Client: My nanobody covers a patch of short helices and connecting loops on a helix-turn-helix transcriptional regulator from Xanthomonadaceae.

The target is MSHMHVRIRQCRRLGGFSQSGLAMATGVRRSAVAQWEKPSQGTSPSIGHLVDIALAAGVSFEWLATGRGPMRLDGLDLTPTALTQDFAMDELESRVLSSIRRLTRRNREIACRILEIMAT

The starting binder is QVQLVETGGGLVQAGGSLRLSCATSGFTIRNLDLGWYRQAPGKERELVASITSDGSAKYADSVKGRFTISRDNAKNTISLEMNSLKPDDTAVYYCNIITKFDREKGNWGQGTQVTVSS

Computed backbone of the complex, before any changes:
């Protein structure tokens, strides 16, 4: 499993975004995107920003948030060559994703909104 | 670096036609909603046409039936076909993404001037 900062950079580059382009598409400053992509001492995007990144780049939220499942929703598995011994997969992130899978699409949107509010 | 380059403007007689093009770079438009705006001297910039990522278009009442917005995701461009032009359509035309965020400043191109003579 790759680190989230690696997955963010992968989807940005594959989607044809500069850091400024992704910042514009997600409503943040370029510096925030740079922080999201730092290997250490960076910041993590909010759940709402992860949703916006996934929508803009056309990738699975599950893959972006956890590294699990296919990267693209159209079934194309372009699994990156990121280090497989990377277990930055957060156990809490896995439990969140499992719970989200059991929800309807409407309830997923509600859950994401609740998490955004709590993260402020 | 984000870049929006509008082209295709010019001077045209009333009743004439123009086709505007917007070349974008530094971001991919495939999953984004985009629009054409215009700004006449002394007026605020207004949205005249929008197109969703799935191709659904909406128009301001003042241009409905005369303007057609389109997108080409492979070329990363959007276009505005303007027919039956009127002097009131005289403005600088800009393209941009349409977002739910209040962060549109600093990301505008130079625009393209459209002047419609009577």
């Amino acid at each position: 499993m790759s680190h989230m900062h690696v997955r963010i950079r992968q989807c940005r580059r594959l989607g044809g975004f500069s850091q400024s382009g992704l910042a514009m598409a997600t409503g943040v400053r370029r510096s925030a995107v740079a922080q999201w992509e730092k290997p250490s001492q960076g910041t993590s995007p909010s759940i709402g920003h992860l949703v916006d990144i996934a929508l803009a780049a056309g990738v699975s939220f599950e893959w972006l948030a956890t590294g699990r499942g296919p990267m693209r929703l159209d079934g194309l598995d372009l699994t990156p060559t990121a280090l497989t011994q990377d277990f930055a997969m957060d156990e809490l992130e896995s439990r969140v994703l499992s719970s989200i899978r059991r929800l309807t699409r409407r309830n997923r949107e509600i859950a994401c909104r609740i998490l955004e509010i709590m993260a402020t | 670096q984000v870049q929006l380059v509008e082209t295709g403007g010019g001077l045209v007689q009333a009743g004439g036609s123009l086709r505007l093009s917007c070349a974008t770079s530094g971001f991919t438009i495939r999953n984004l909603d985009l629009g054409w705006y215009r700004q006449a001297p002394g007026k605020e910039r207004e949205l005249v046409a929008s197109i969703t990522s799935d191709g659904s278009a909406k128009y301001a009442d003042s241009v409905k039936g005369r303007f057609t917005i389109s997108r080409d995701n492979a070329k990363n461009t959007i276009s505005l076909e303007m027919n039956s032009l009127k002097p009131d359509d005289t403005a600088v035309y800009y393209c941009n993404i349409i977002t739910k965020f209040d962060r549109e400043k600093g990301n505008w191109g130079q625009g393209t001037q459209v002047t419609v003579s009577s």

What holds them together?

Consultant: Every structure and outcome here is a computational prediction, not an assay result. Numbering runs sequentially along each chain, not by an antibody scheme.

The binder's V2, F27, I97 and N107 gather around the target's M24. In CDR1, G26 hydrogen-bonds to the target's S18, T28 lies against F17, and N31 and L32 meet A56. In CDR3, K100 forms a salt bridge with the target's D52, while F101 touches T26, G27 and D52. Each round is compared with the current lead, initially this design.

Client: Do G to W at position 26 and N to G at position 107 make it bind better?

Consultant: No, it is predicted to bind worse, so both are dropped. The binder's G26 used its backbone to bond with the target's S18, and N107 rested on M24. The variant has no reliable pose, and either edit could be responsible.

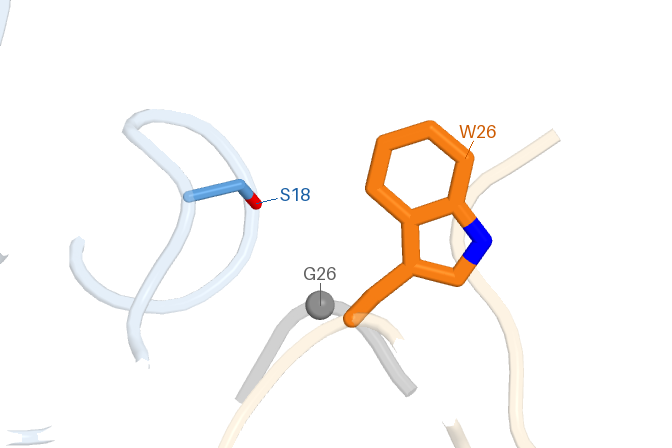
G to W at position 26 near the target's S18, with the old side chain gray, the new one orange and target residues blue. Here and below, any dashes link polar atoms that lie close in one sampled model; a bond that most other predictions lack is treated as absent in the text.

Client: Does I to R at position 97 weaken binding?

Consultant: Yes, the prediction says it does. This CDR3 isoleucine lay against the target's M24, and with arginine no convincing complex emerges. A long, charged side chain probably suits that greasy spot poorly.

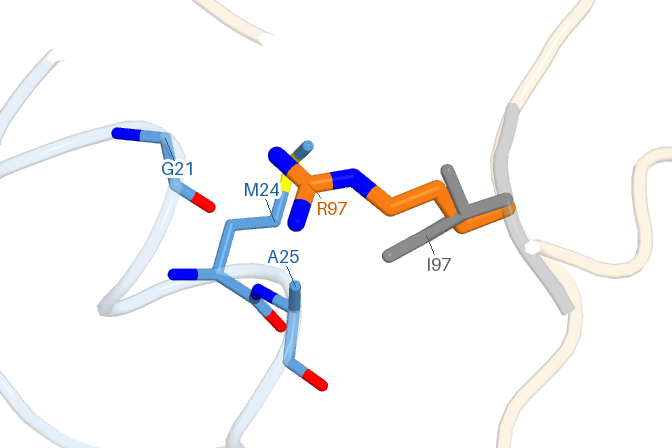
I to R at position 97, with the target's G21, M24 and A25.

Client: What happens if we go with K to R at position 100?

Consultant: Predicted binding is roughly unchanged, so the lysine stays. Arginine touches the target's D52 without keeping the salt bridge, the pose shifts, and the binder's F101 leaves the target's T26. That suggests the salt bridge is dispensable.

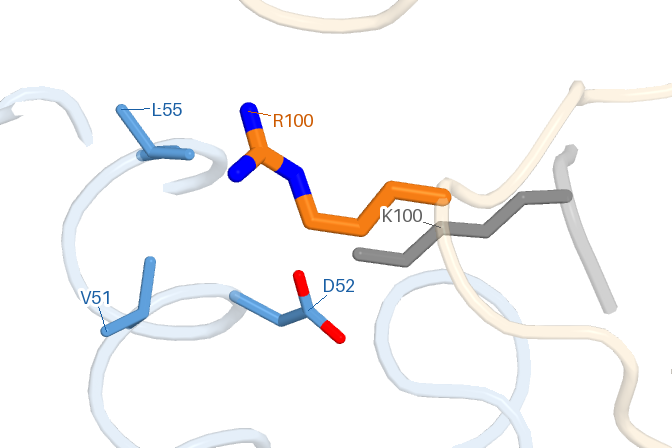
K to R at position 100, with the target's V51, D52 and L55.

Client: Are G to F at position 26 and R to K at position 103 deleterious?

Consultant: Yes, the pair is predicted to be deleterious, and the binder finds no dependable placement. Its R103, in CDR3, had no lasting contact, whereas G26 bonded to the target's S18. That makes the phenylalanine the likelier cause, though this round cannot separate them.

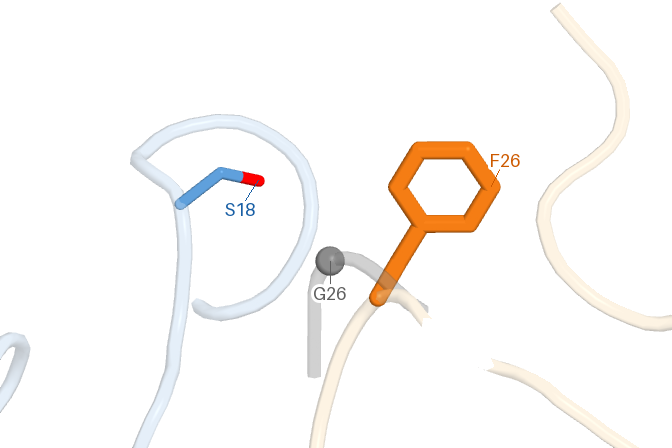
G to F at position 26, beside the target's S18.

Client: Is G to N at position 26 likely to make the binder stickier?

Consultant: No, likely less sticky. Asparagine is smaller and polar, yet no trustworthy pose replaces the one in which glycine bonded to the target's S18. This single edit points to the position itself being sensitive.

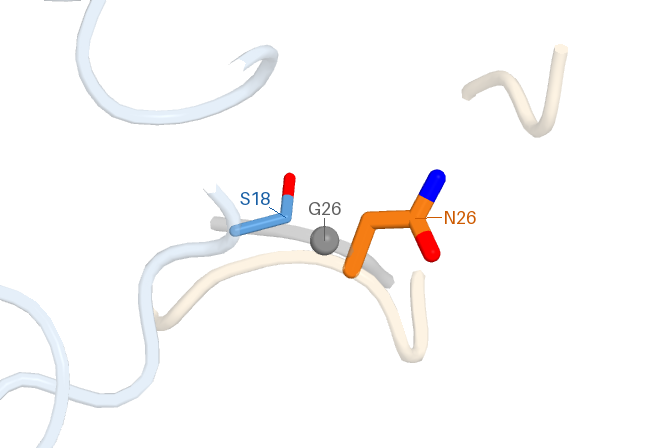
G to N at position 26, beside the target's S18.

Client: How would binding shift with G to Q at position 26?

Consultant: It is expected to weaken, again without a clear pose, so the starting design remains the current lead. Every replacement here, aromatic or polar, has fared worse. Glycine may permit a backbone shape, or a close approach to the target's S18, that side chains hinder.

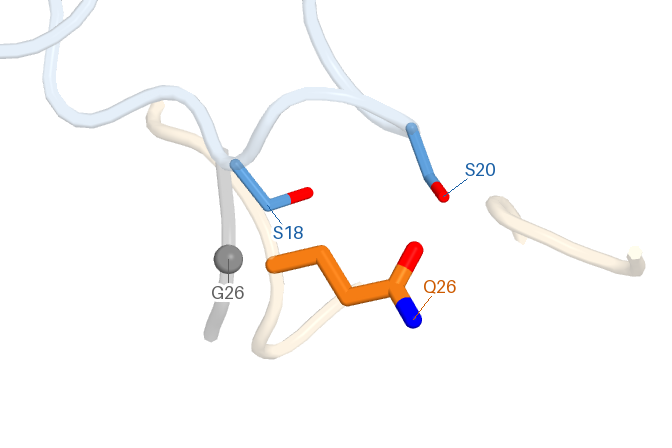
G to Q at position 26, with the target's S18 and S20.

Client: Does K to A at position 100 make it bind better?

Consultant: Yes, predicted binding goes up greatly, and this becomes the current lead. The salt bridge goes, but alanine sits against the target's V51 while its backbone hydrogen-bonds to D52.

The pose shifts too. The binder's L4 reaches the target's M24, F101 reaches G48, and R103 bonds to the backbone of T26. Meanwhile, the binder's G26 releases S18 and I97 leaves M24. I infer that a short side chain lets CDR3 settle closer than lysine or arginine allows.

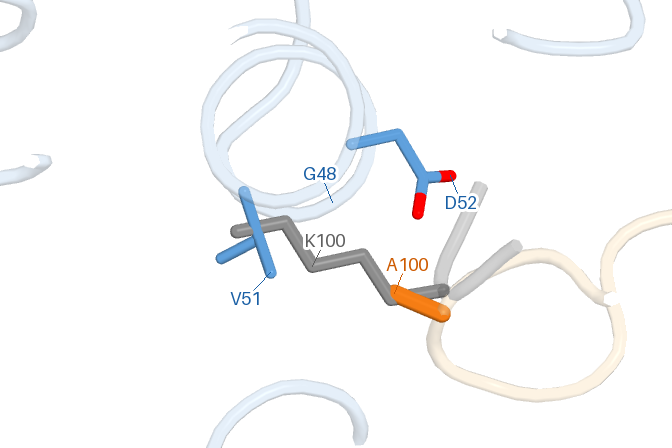
K to A at position 100, with the target's G48, V51 and D52.

Client: Do K to P at position 105 and G to F at position 106 weaken binding?

Consultant: Yes, severely in the prediction, so neither is kept. In this CDR3 stretch, K105 lay against the target's G27, and G106 shared a backbone hydrogen bond with that same residue. The variant has no credible pose. Both edits restrict the backbone, which may keep the loop from fitting.

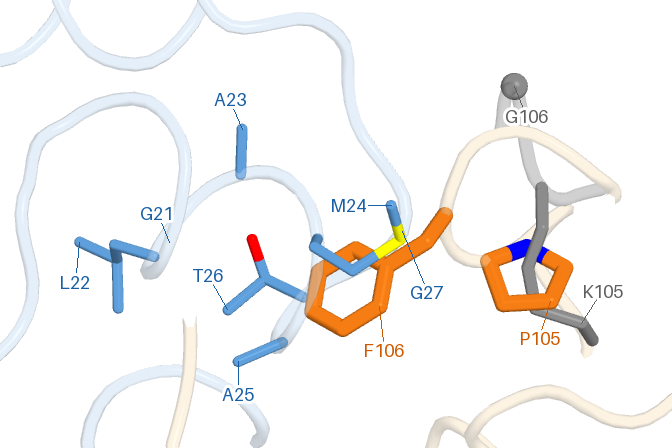
K to P at position 105 and G to F at position 106, with the target's G21 through G27.

Client: What happens with G to F at position 106 alone?

Consultant: Modelled binding gets much weaker, so the proline is not needed for the damage. The pose that held glycine's bond to the target's G27 gives way to an uncertain one. This version of the loop seems unable to accommodate the ring.

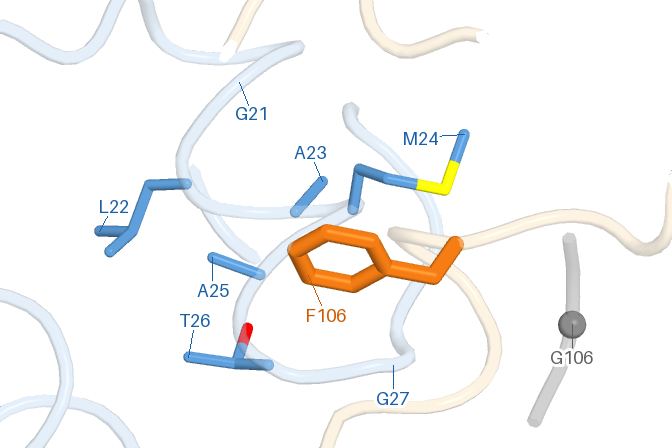
G to F at position 106, with the target's G21 through G27.

Client: Is L to W at position 32 deleterious?

Consultant: Yes, it is predicted to be highly deleterious. This CDR1 leucine nestled against the target's A25 and A56, and tryptophan leaves no well-defined complex. Both are hydrophobic, so size or shape is the probable problem.

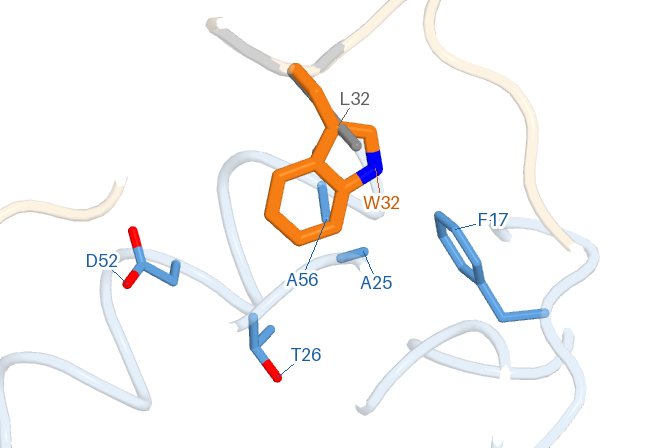
L to W at position 32, with the target's F17, A25, T26, D52 and A56.

Client: Is D to G at position 102 likely to make it stickier?

Consultant: No, likely unchanged, and the current lead stays. This CDR3 aspartate had no persistent contact, and glycine only grazes the target's L92. The binder's N107 gains a hydrogen bond to the backbone of the target's A23, with no evident benefit.

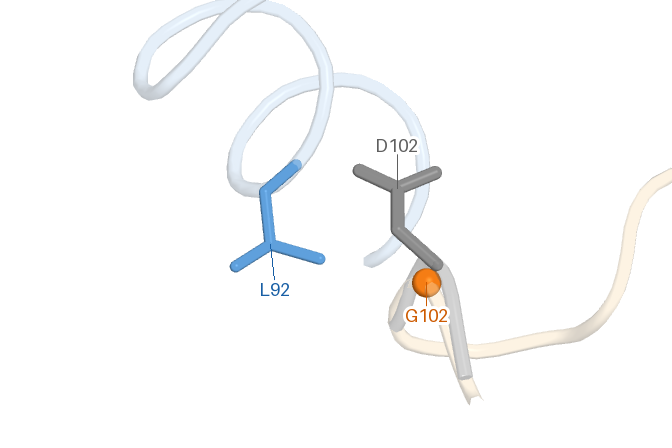
D to G at position 102, with the target's L92.

Client: How would binding shift with D to G at position 102 and K to P at position 105 together?

Consultant: It would probably strengthen, and both edits enter the current lead. Their own contacts are faint: glycine skims the target's R105, R108 and E109, and proline only brushes G27, where lysine had rested. But the pose moves. The binder's F101 gains the target's V51 and I100, and R103 trades a hydrogen bond to H49 for one to the backbone of G27.

Glycine alone was neutral, so proline helps in its company. Perhaps flexibility at one point and stiffness at another reshape the loop.

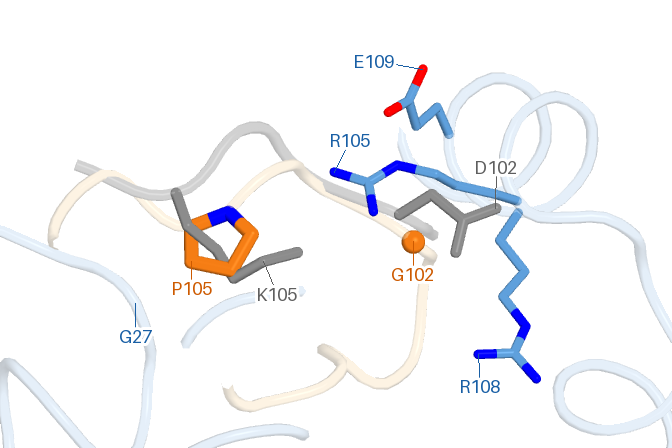
D to G at position 102 and K to P at position 105, with the target's G27, R105, R108 and E109.

Client: Does T to V at position 52 make it bind better?

Consultant: No, it is predicted to bind worse, so threonine stays. Neither residue makes a sustained target contact from this CDR2 position, so the contacts don't explain the loss.

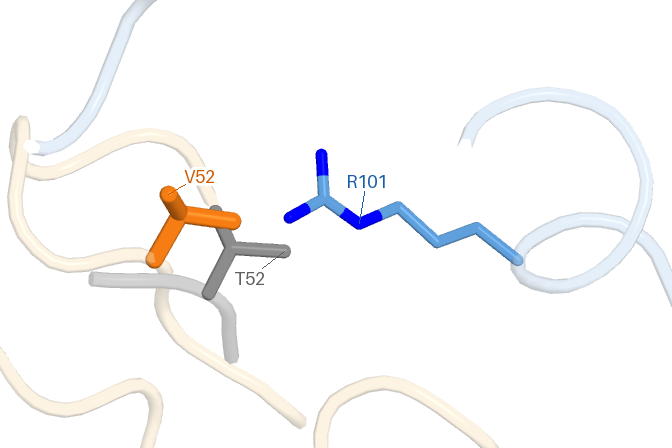
T to V at position 52, with the target's R101.

Client: Does G to F at position 106 weaken binding in the current lead?

Consultant: No, it strengthens predicted binding and is carried forward. The backbone bond to the target's G27 survives, and phenylalanine adds contact with V28 and R29, whose hydrocarbon portions can support a ring.

This same edit was very damaging earlier, even alongside P105. The only difference from that proline-containing variant is the binder's G102, which may give the loop the freedom to place the ring.

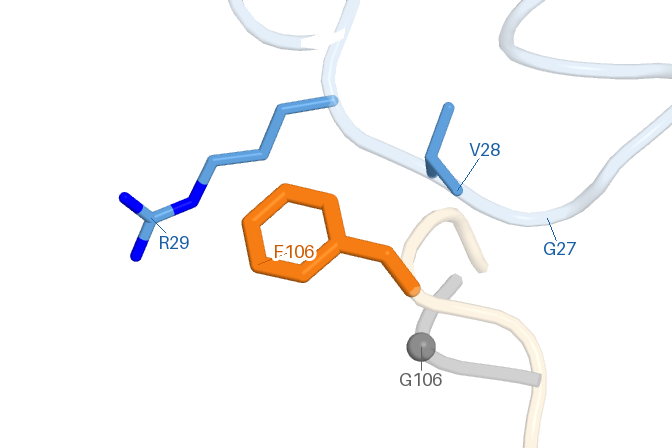
G to F at position 106, with the target's G27, V28 and R29.

Client: What happens if we go with N to D at position 31?

Consultant: Computed binding gets far weaker, with no settled pose. This CDR1 asparagine touched the target's A56 and hydrogen-bonded to its backbone. Aspartate is nearly the same size but charged, and its side chain cannot donate a hydrogen bond, which probably matters here.

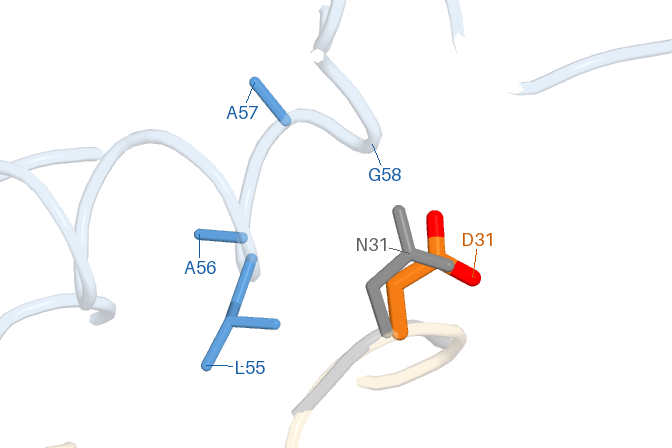
N to D at position 31, with the target's L55 through G58.

Client: Is N to F at position 31 deleterious?

Consultant: Yes, strongly so in the prediction, and the placement is again uncertain. Phenylalanine offers hydrophobic surface but cannot reproduce asparagine's bond to the target's A56. A missing donor would account for both replacements.

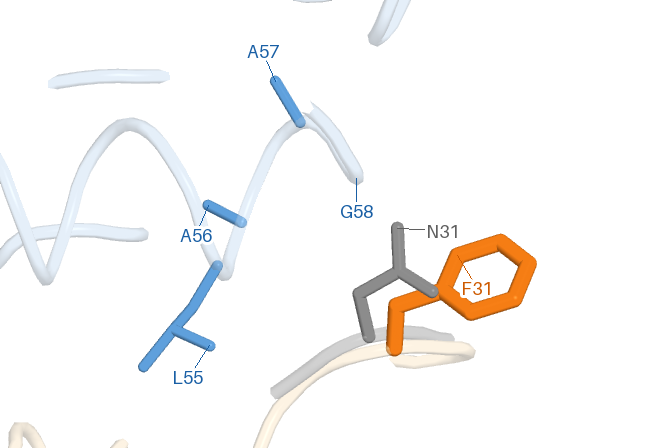
N to F at position 31, with the target's L55 through G58.

Client: Is N to S at position 107 likely to make it stickier?

Consultant: No, likely about the same, so asparagine stays. Serine keeps the contact with the target's M24 but loses the hydrogen bond to the backbone of V28. That bond appears to contribute little.

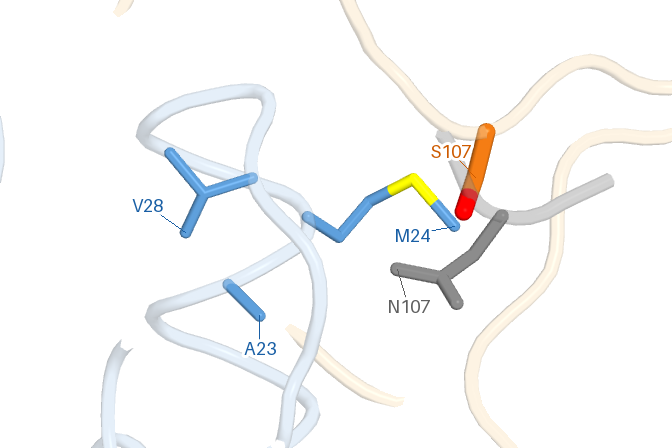
N to S at position 107, with the target's A23, M24 and V28.

Client: How would binding shift with L to Y at position 32 and T to A at position 99?

Consultant: It would likely weaken a great deal, and both are dropped. The binder's L32 met the target's A25 and A56, and T99 in CDR3 lay against D52. No reliable pose remains. Tyrosine may crowd the site, as suspected for tryptophan, but shrinking T99 could also contribute.

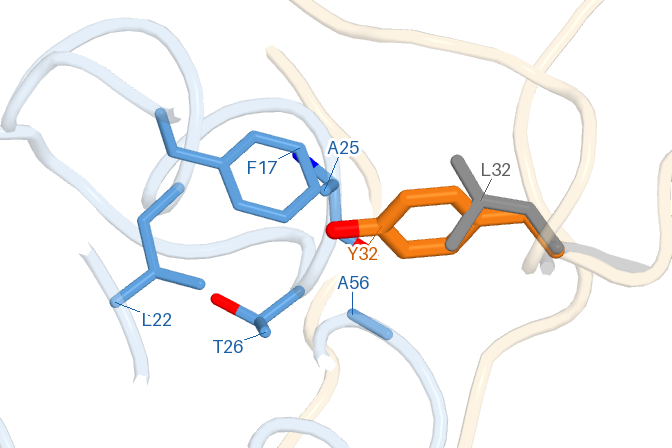
L to Y at position 32, with the target's F17, L22, A25, T26 and A56.

Client: Which design comes out best overall?

Consultant: The one carrying K to A at position 100, D to G at position 102, K to P at position 105 and G to F at position 106, all in CDR3. It is predicted to bind far better than the start, with a confidently modelled interface.

Its sequence is QVQLVETGGGLVQAGGSLRLSCATSGFTIRNLDLGWYRQAPGKERELVASITSDGSAKYADSVKGRFTISRDNAKNTISLEMNSLKPDDTAVYYCNIITAFGREPFNWGQGTQVTVSS

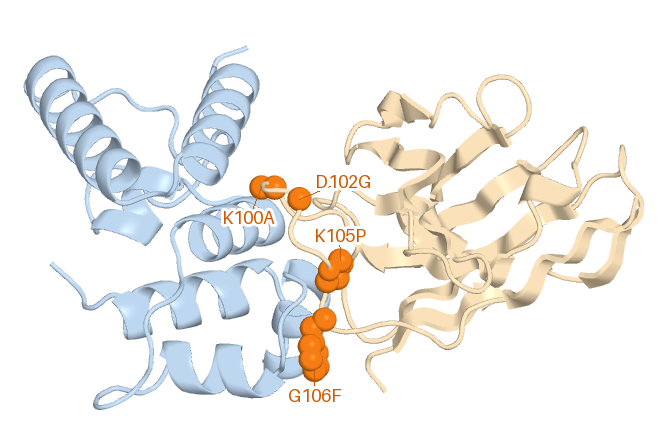
The whole final complex, with the target pale blue, the binder pale orange and side chains that differ from the start as orange spheres.

Client: So what does this target want from a binder?

Consultant: The predictions favor hydrophobic cover over the target's F17, M24 and A25, supplied by the binder's V2, L4, F27, L32 and I97. At the target's A56, they favor a neutral hydrogen-bond donor from position 31, with leucine beside it at 32.

In CDR3, they favor a small residue at 100, close to the target's V51 and D52, with F101 against G48 and V51. The binder's R103 bonds to the backbone of the target's T26 and G27 and now supplies the salt bridge to D52. A ring at 106 covers the target's V28 and R29, but is favored only in the loop containing G102 and P105. Position 107 tolerates asparagine or serine.

They argue against aspartate or phenylalanine at binder position 31, large rings at 32, long basic side chains at 100 and valine at 52. Arginine at 97 and replacements for glycine at 26 also look unfavorable, though those edits were assessed only in the starting design.